Single substitutions in a minibinder against a phage transglycosylase SLT domain-containing protein

The target is a transglycosylase SLT domain-containing protein from an uncultured Caudovirales phage.

Target sequence: MTAVLAMAVASVVANPVPEAWVDAVEHVESGGRNISGDKGKAAGVFQFWSVAWADCSKVRAKAGLPVHPYHKATDRKVAREYARTWLTYLRNRLTIEIGRPASAAETWLAYNLGLTGFKAVGYQWAFVPSDKFSKALTIQQLANKKK

Starting minibinder sequence: NVDKADLRALEKTLVKIVALQRKKINGEDVDEDELKALKDEFKRQAEKIVGNLPDLDSVDGKKVKTYMKNFENAQPR

A model of the two together, with the target as the first chain:
Amino acid sequence: MTAVLAMAVASVVANPVPEAWVDAVEHVESGGRNISGDKGKAAGVFQFWSVAWADCSKVRAKAGLPVHPYHKATDRKVAREYARTWLTYLRNRLTIEIGRPASAAETWLAYNLGLTGFKAVGYQWAFVPSDKFSKALTIQQLANKKK
Amino acid sequence: NVDKADLRALEKTLVKIVALQRKKINGEDVDEDELKALKDEFKRQAEKIVGNLPDLDSVDGKKVKTYMKNFENAQPR
């Protein structure tokens, strides 16, 4: 586990997800609106929960990137930096777990369900709840349009 | 109840369909005859399961409903 975690963190700066992936996630999570969701538990254009923000902060600290308090999840610029880091970390973790490059749709499913939640369906987006399946298709389409 | 072997066959067919649809979304070439054959097989498998009048509110019944809906949602718009 330690080697897998270290590999997932090591390339967060060197090989970030395409900006089109970050744009697609923003669209699906909030439509680009700076909102509160999930009864106040999700914040900002990327709908971060405080636990995910804290975990992303640990990844950012290990990567030598600036760390911000959770209330900055409503700052569009800070939230986007955090989303880029977190999506990149999740893509790297998924890529190791599934043995091939993770897609934008798969990365977003890990973002939305958590890595544990996505593992519970064998990392198969075919098996996720239908509302998540539809959003994953939208993510993949948006990520491909802005190549 | 849903026959476990039937459920597993349905799952395998759906995974293949979604994988090909993912390739199409990415702009990759896919064998359209293969995709059509898989879609036809999924429909036959689903008809077999539903024709056995399973409890669709059971754990496995809910899986079948989810897979059928994801199959429909995987179609091009």

All structures and binding changes described here are computed predictions, not measurements.

1. V18A shortens a valine in binder helix 1 that rests against target W125, A126 and F133. In predicted binding, the mutant falls far short of the starting design. The model cannot place it reliably on the target, which suggests that the interface depends on a close nonpolar fit at this position. V18 is retained.

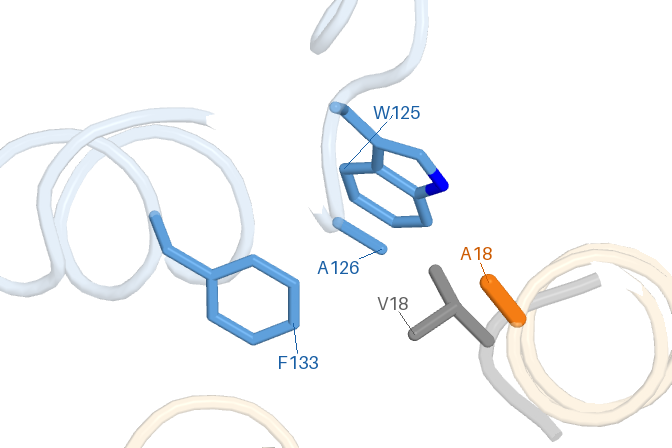
Close-up of V18A with target W125, A126 and F133, showing the old side chain in gray, the new one in orange and target residues in blue. In every panel, a dashed line is a polar contact in that particular model; some don't hold up in repeat predictions, and the text doesn't count them.

2. A74M lengthens an alanine in binder helix 3 that touches target F133. The mutant is predicted to associate more readily than the starting design and becomes the best design so far. M74 also lies against F133, and its longer, flexible side chain probably covers the aromatic ring more fully.

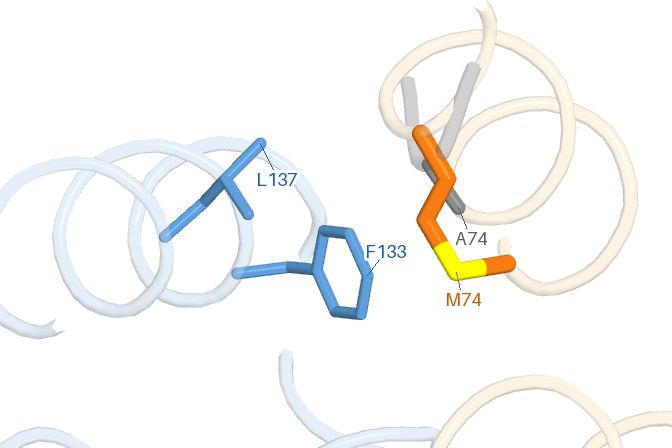
Close-up of A74M with target F133 and L137.

3. T66H replaces a threonine in binder helix 3 that only grazes target V128, P129 and S130. The binder bearing T66H is predicted to perform far worse than the best design so far. No dependable bound structure emerges. The imidazole ring may be too bulky to sit beside this target loop, and T66 is kept.

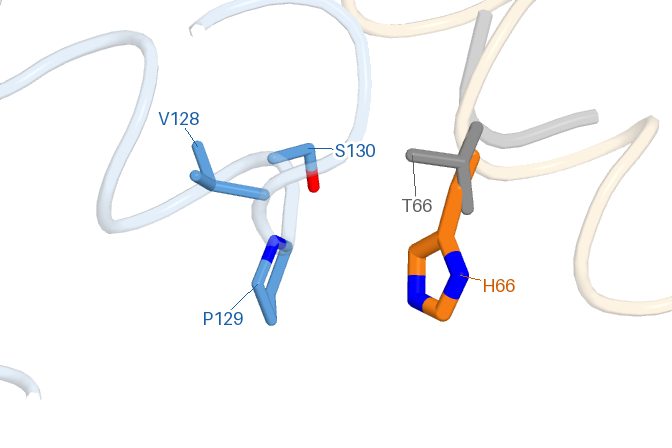
Close-up of T66H with target V128, P129 and S130.

4. N73L replaces an asparagine in binder helix 3 that contacts target F133 and hydrogen-bonds to target S134. Predicted engagement with the target intensifies greatly, and the substitution is carried forward with A74M. L73 gives up the hydrogen bond and sits against target S130 and F133. A nonpolar residue that favors helix formation plausibly suits this site better than asparagine, which is a poor helix former and costly to withdraw from water.

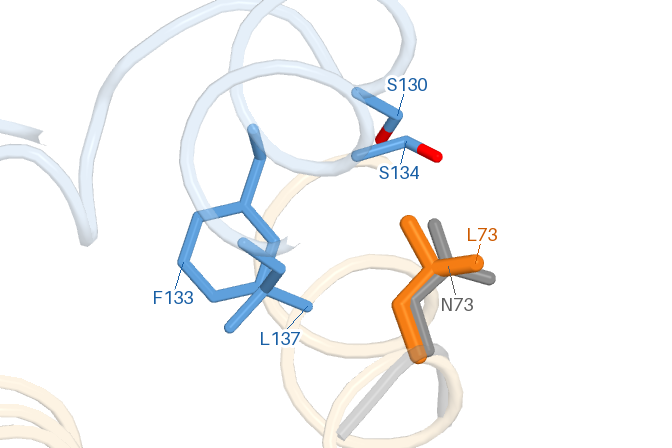
Close-up of N73L with target S130, F133, S134 and L137.

5. Y67L exchanges a tyrosine in binder helix 3, which leans on target F127, for an aliphatic residue. The mutant is modelled as a poorer binder than the best design so far, so Y67 stays. L67 still reaches F127, but it probably offers the phenylalanine a less complementary surface than a broad aromatic ring does.

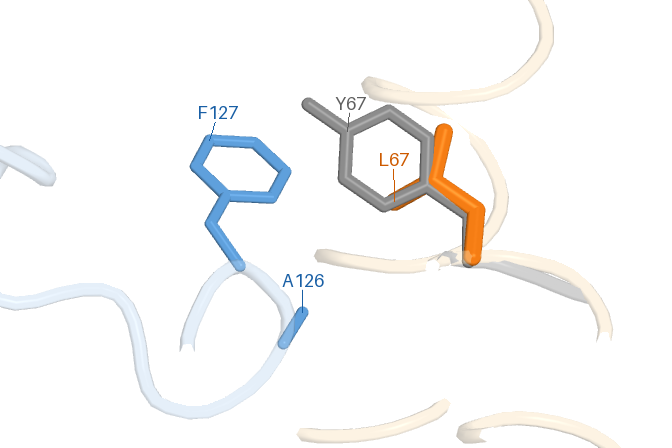
Close-up of Y67L with target A126 and F127.

6. N70V alters an asparagine in binder helix 3 that hydrogen-bonds to target S130 and to the backbone of target A126 and V128, while also touching F133. Should the binder carry N70V, its affinity is expected to fall sharply below that of the best design so far. The mutant has no well-defined placement on the target. Valine's side chain cannot form hydrogen bonds, so the binder likely loses an anchor on the target loop. N70 is retained.

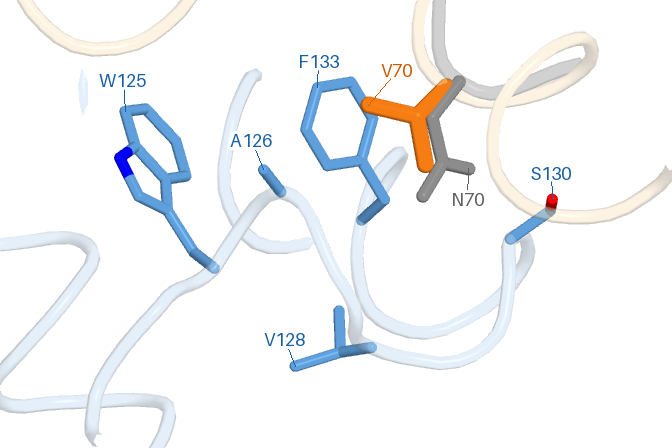
Close-up of N70V, laid onto the earlier design's pose, with target W125, A126, V128, S130 and F133.

7. E11F puts an aromatic ring in place of a glutamate in binder helix 1 that lies against target F127. The mutant's predicted binding trails that of the best design so far by a wide margin, and E11 is kept. The modelled complex is too uncertain for its contacts to explain the result. A rigid ring may fit poorly where the slimmer, flexible glutamate can adapt.

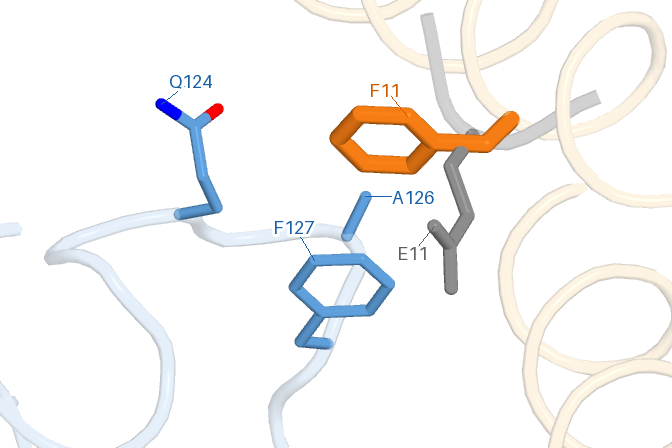
Close-up of E11F with target Q124, A126 and F127.

8. I25V removes one carbon from an isoleucine in binder helix 1 that contacts target Q140 and Q141 and makes a backbone hydrogen bond to target N144. The mutant is predicted to associate less readily than the best design so far and is set aside. V25 keeps the hydrogen bond and the Q140 contact but no longer meets Q141. Isoleucine's extra reach appears useful along this target helix.

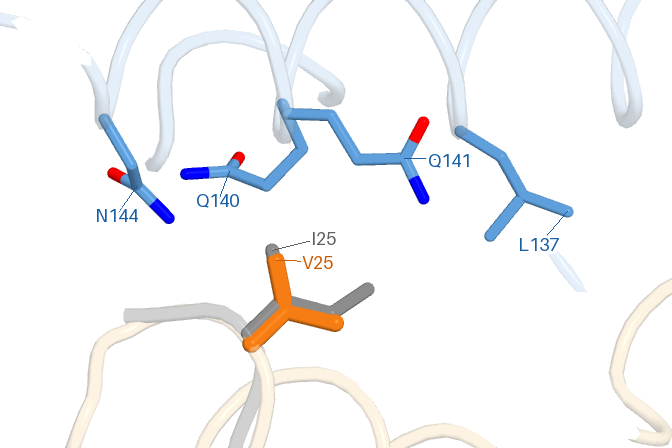
Close-up of I25V with target L137, Q140, Q141 and N144.

9. K48E reverses the charge of a lysine in binder helix 2 that has no consistent contact with the target. The binder bearing K48E is predicted to perform much like the best design so far. E48 also stays clear of the target, which probably explains why the charge matters little. The substitution is not carried forward.

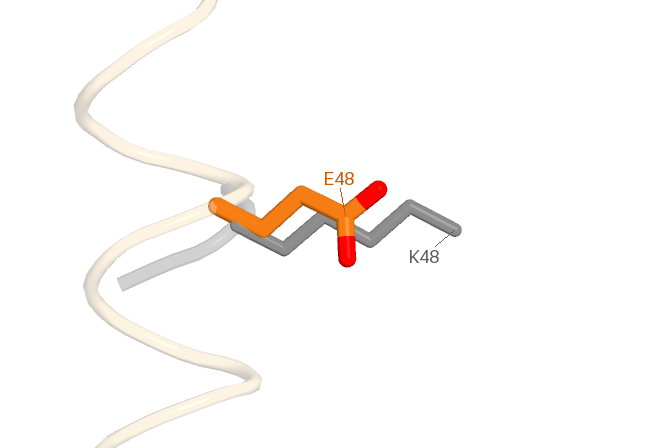
Close-up of K48E, with no target residue near enough to be drawn.

10. V18E introduces an acidic side chain where the binder's valine meets target W125, A126 and F133. Predicted engagement fades markedly relative to the best design so far, and V18 stays. E18 hydrogen-bonds to W125 and touches W125 and A126, but loses F133. Elsewhere, binder L14 gains contact with target F127, while binder I25 and L73 part from target Q141 and S130, respectively, and binder N26 loses its hydrogen bond to target Q140. Burying a charge in this nonpolar patch likely costs more than the new bond returns.

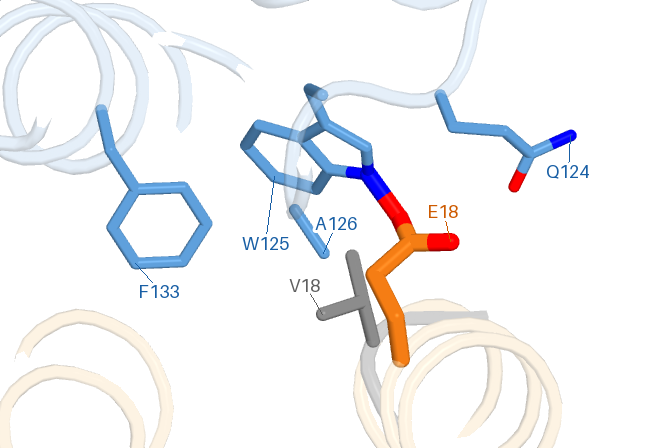
Close-up of V18E with target Q124, W125, A126 and F133.

11. L73A trims the binder leucine that sits against target S130 and F133. In the prediction, the mutant behaves as a binder roughly equivalent to the best design so far, which keeps L73. A73 touches only F133. Since alanine serves about as well, the earlier gain from N73L probably owes more to replacing asparagine with a nonpolar, helix-favoring residue than to leucine's bulk.

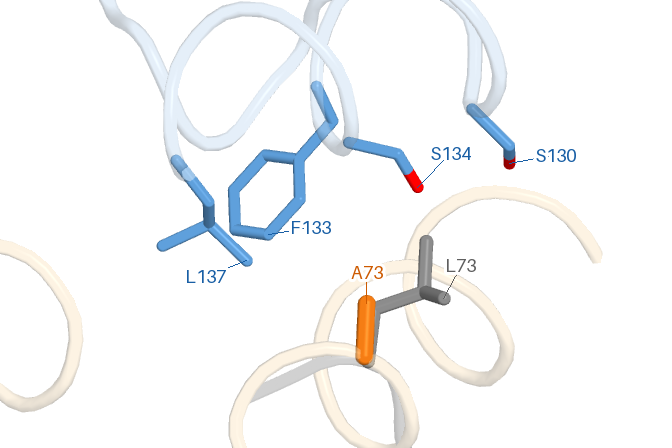
Close-up of L73A with target S130, F133, S134 and L137.

12. N70W places a tryptophan where the binder's asparagine touches target F133 and hydrogen-bonds to target S130 and the backbone of A126 and V128. With this substitution, affinity is expected to drop far below that of the best design so far, so N70 remains. The model finds no trustworthy binding arrangement. Together with N70V, this suggests that the site needs the compact hydrogen-bonding amide, for which neither a small nor a large hydrophobic group compensates.

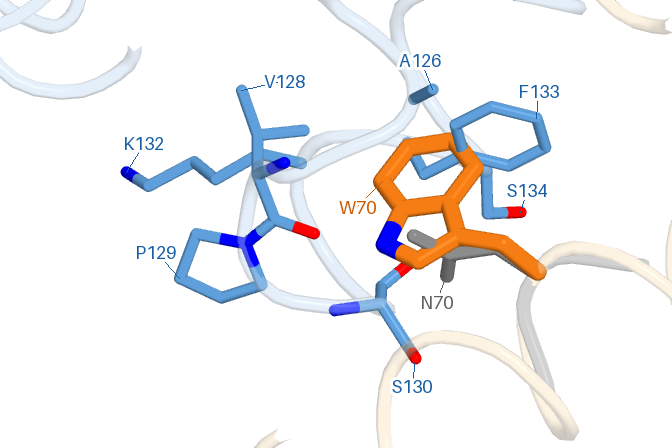
Close-up of N70W, laid onto the earlier design's pose, with target A126, V128, P129, S130, K132, F133 and S134.

13. Q21V replaces a glutamine in binder helix 1 that makes no persistent contact with the target. In predicted binding, the mutant outperforms the best design so far, and Q21V joins A74M and N73L. V21 has no lasting target contact either. Elsewhere, binder L73 now touches target S134, and binder I25 loses its backbone hydrogen bond to target N144. These contacts do not clearly explain the gain, which may arise indirectly from how the binder's helices settle.

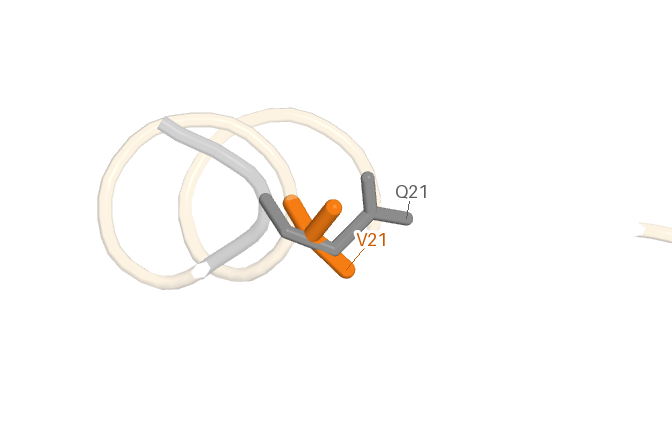
Close-up of Q21V, with no target residue near enough to be drawn.

14. V18I adds one carbon to the binder valine lodged against target W125, A126 and F133. The mutant is predicted to associate less readily than the best design so far and is not adopted. I18 touches the same residues, while binder L14 gains target F127 and binder L73 loses target S134. The larger side chain may nudge the binder out of position. With alanine and glutamate also disfavored, the site seems matched to valine in both size and chemistry.

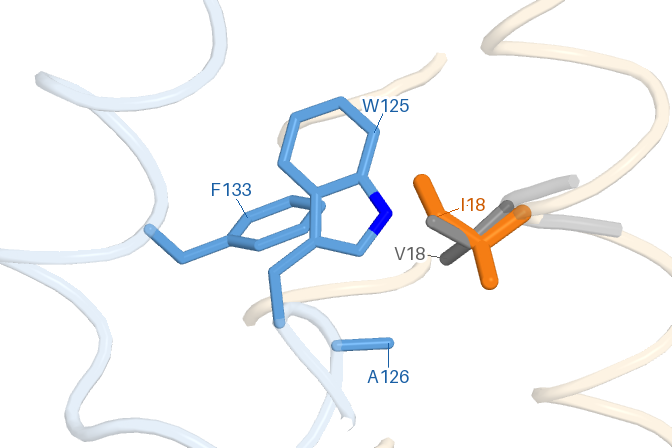
Close-up of V18I with target W125, A126 and F133.

15. V15Y enlarges a valine in binder helix 1 that contacts target Q124 and F127. The binder bearing V15Y is predicted to perform much worse than the best design so far, and V15 is kept. Y15 only brushes target Q124, A126 and F127. Contacts do appear elsewhere: binder L14 meets target F127, binder R22 forms a salt bridge with target E106, and binder I25 regains its backbone hydrogen bond to target N144. These apparently cannot offset the loss of valine's snug fit.

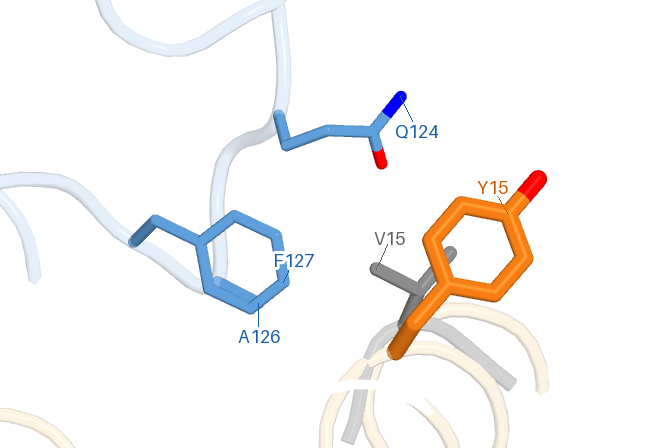
Close-up of V15Y with target Q124, A126 and F127.

16. R22E reverses the charge of an arginine in binder helix 1 that, in the best design so far, rests on target W125 and lies near the positively charged target R100. Predicted engagement with the target strengthens, and the substitution is adopted. E22 keeps the W125 contact, adds one with target Q140 and hydrogen-bonds to target S103, although it now lies near the negatively charged target E106. The new contacts and relief from repulsion by R100 probably outweigh that cost.

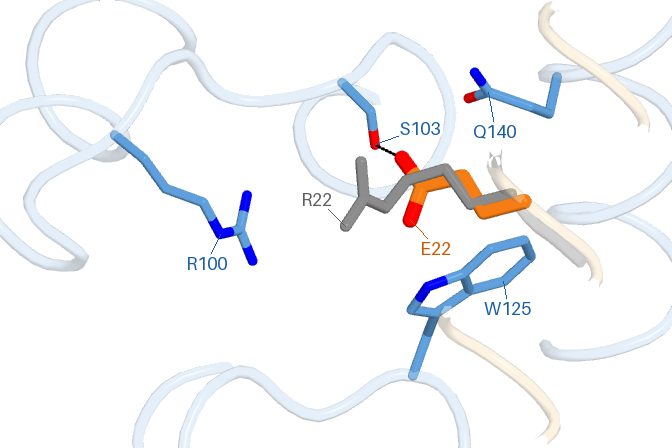
Close-up of R22E with target R100, S103, W125 and Q140.

The best design overall combines Q21V, R22E, N73L and A74M. It is predicted to bind far better than the starting design, and its interface is modelled with confidence.

Final sequence: NVDKADLRALEKTLVKIVALVEKKINGEDVDEDELKALKDEFKRQAEKIVGNLPDLDSVDGKKVKTYMKNFELMQPR

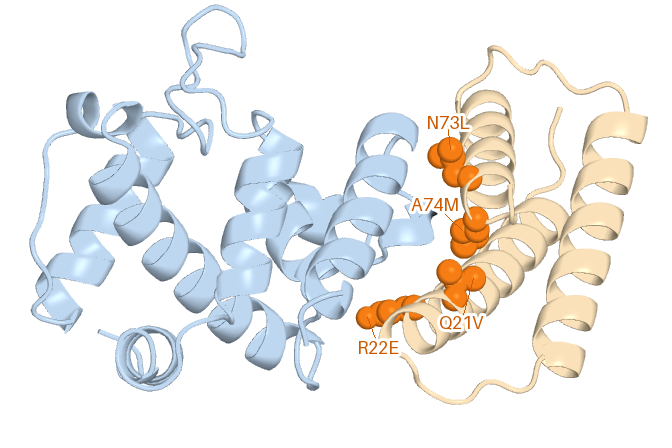
The whole final complex, with the target in pale blue, the binder in pale orange and the side chains that differ from the start as orange spheres.

The predictions favor a binder that uses helices 1 and 3 to cover the nonpolar patch formed by target W125, A126, F127 and F133. On binder helix 1, they favor compact valines at positions 15 and 18, with L14 alongside on target A126. Tyrosine is disfavored at position 15, as are smaller, larger and acidic replacements at position 18. Around target F127, the binder fares better with aromatic Y67 than with leucine, yet better with E11 than with phenylalanine, so an aromatic partner does not always call for another ring.

On binder helix 3, the predictions strongly favor N70, whose amide hydrogen-bonds to the target backbone and S130, and they disfavor histidine in place of T66. Position 73 prefers a nonpolar helix former, with leucine and alanine about equal. Position 74 prefers methionine to alanine, and in the final complex it reaches both target F133 and L137.

Toward the end of binder helix 1, the predictions favor glutamate over arginine at position 22, near target S103 and W125, and isoleucine over valine at position 25, against target Q140 and Q141. Binder N26 hydrogen-bonds to target Q140 and N144, although no substitution tests its importance. Away from the direct contacts, valine is favored over glutamine at binder position 21, while reversing the charge at position 48 makes little predicted difference.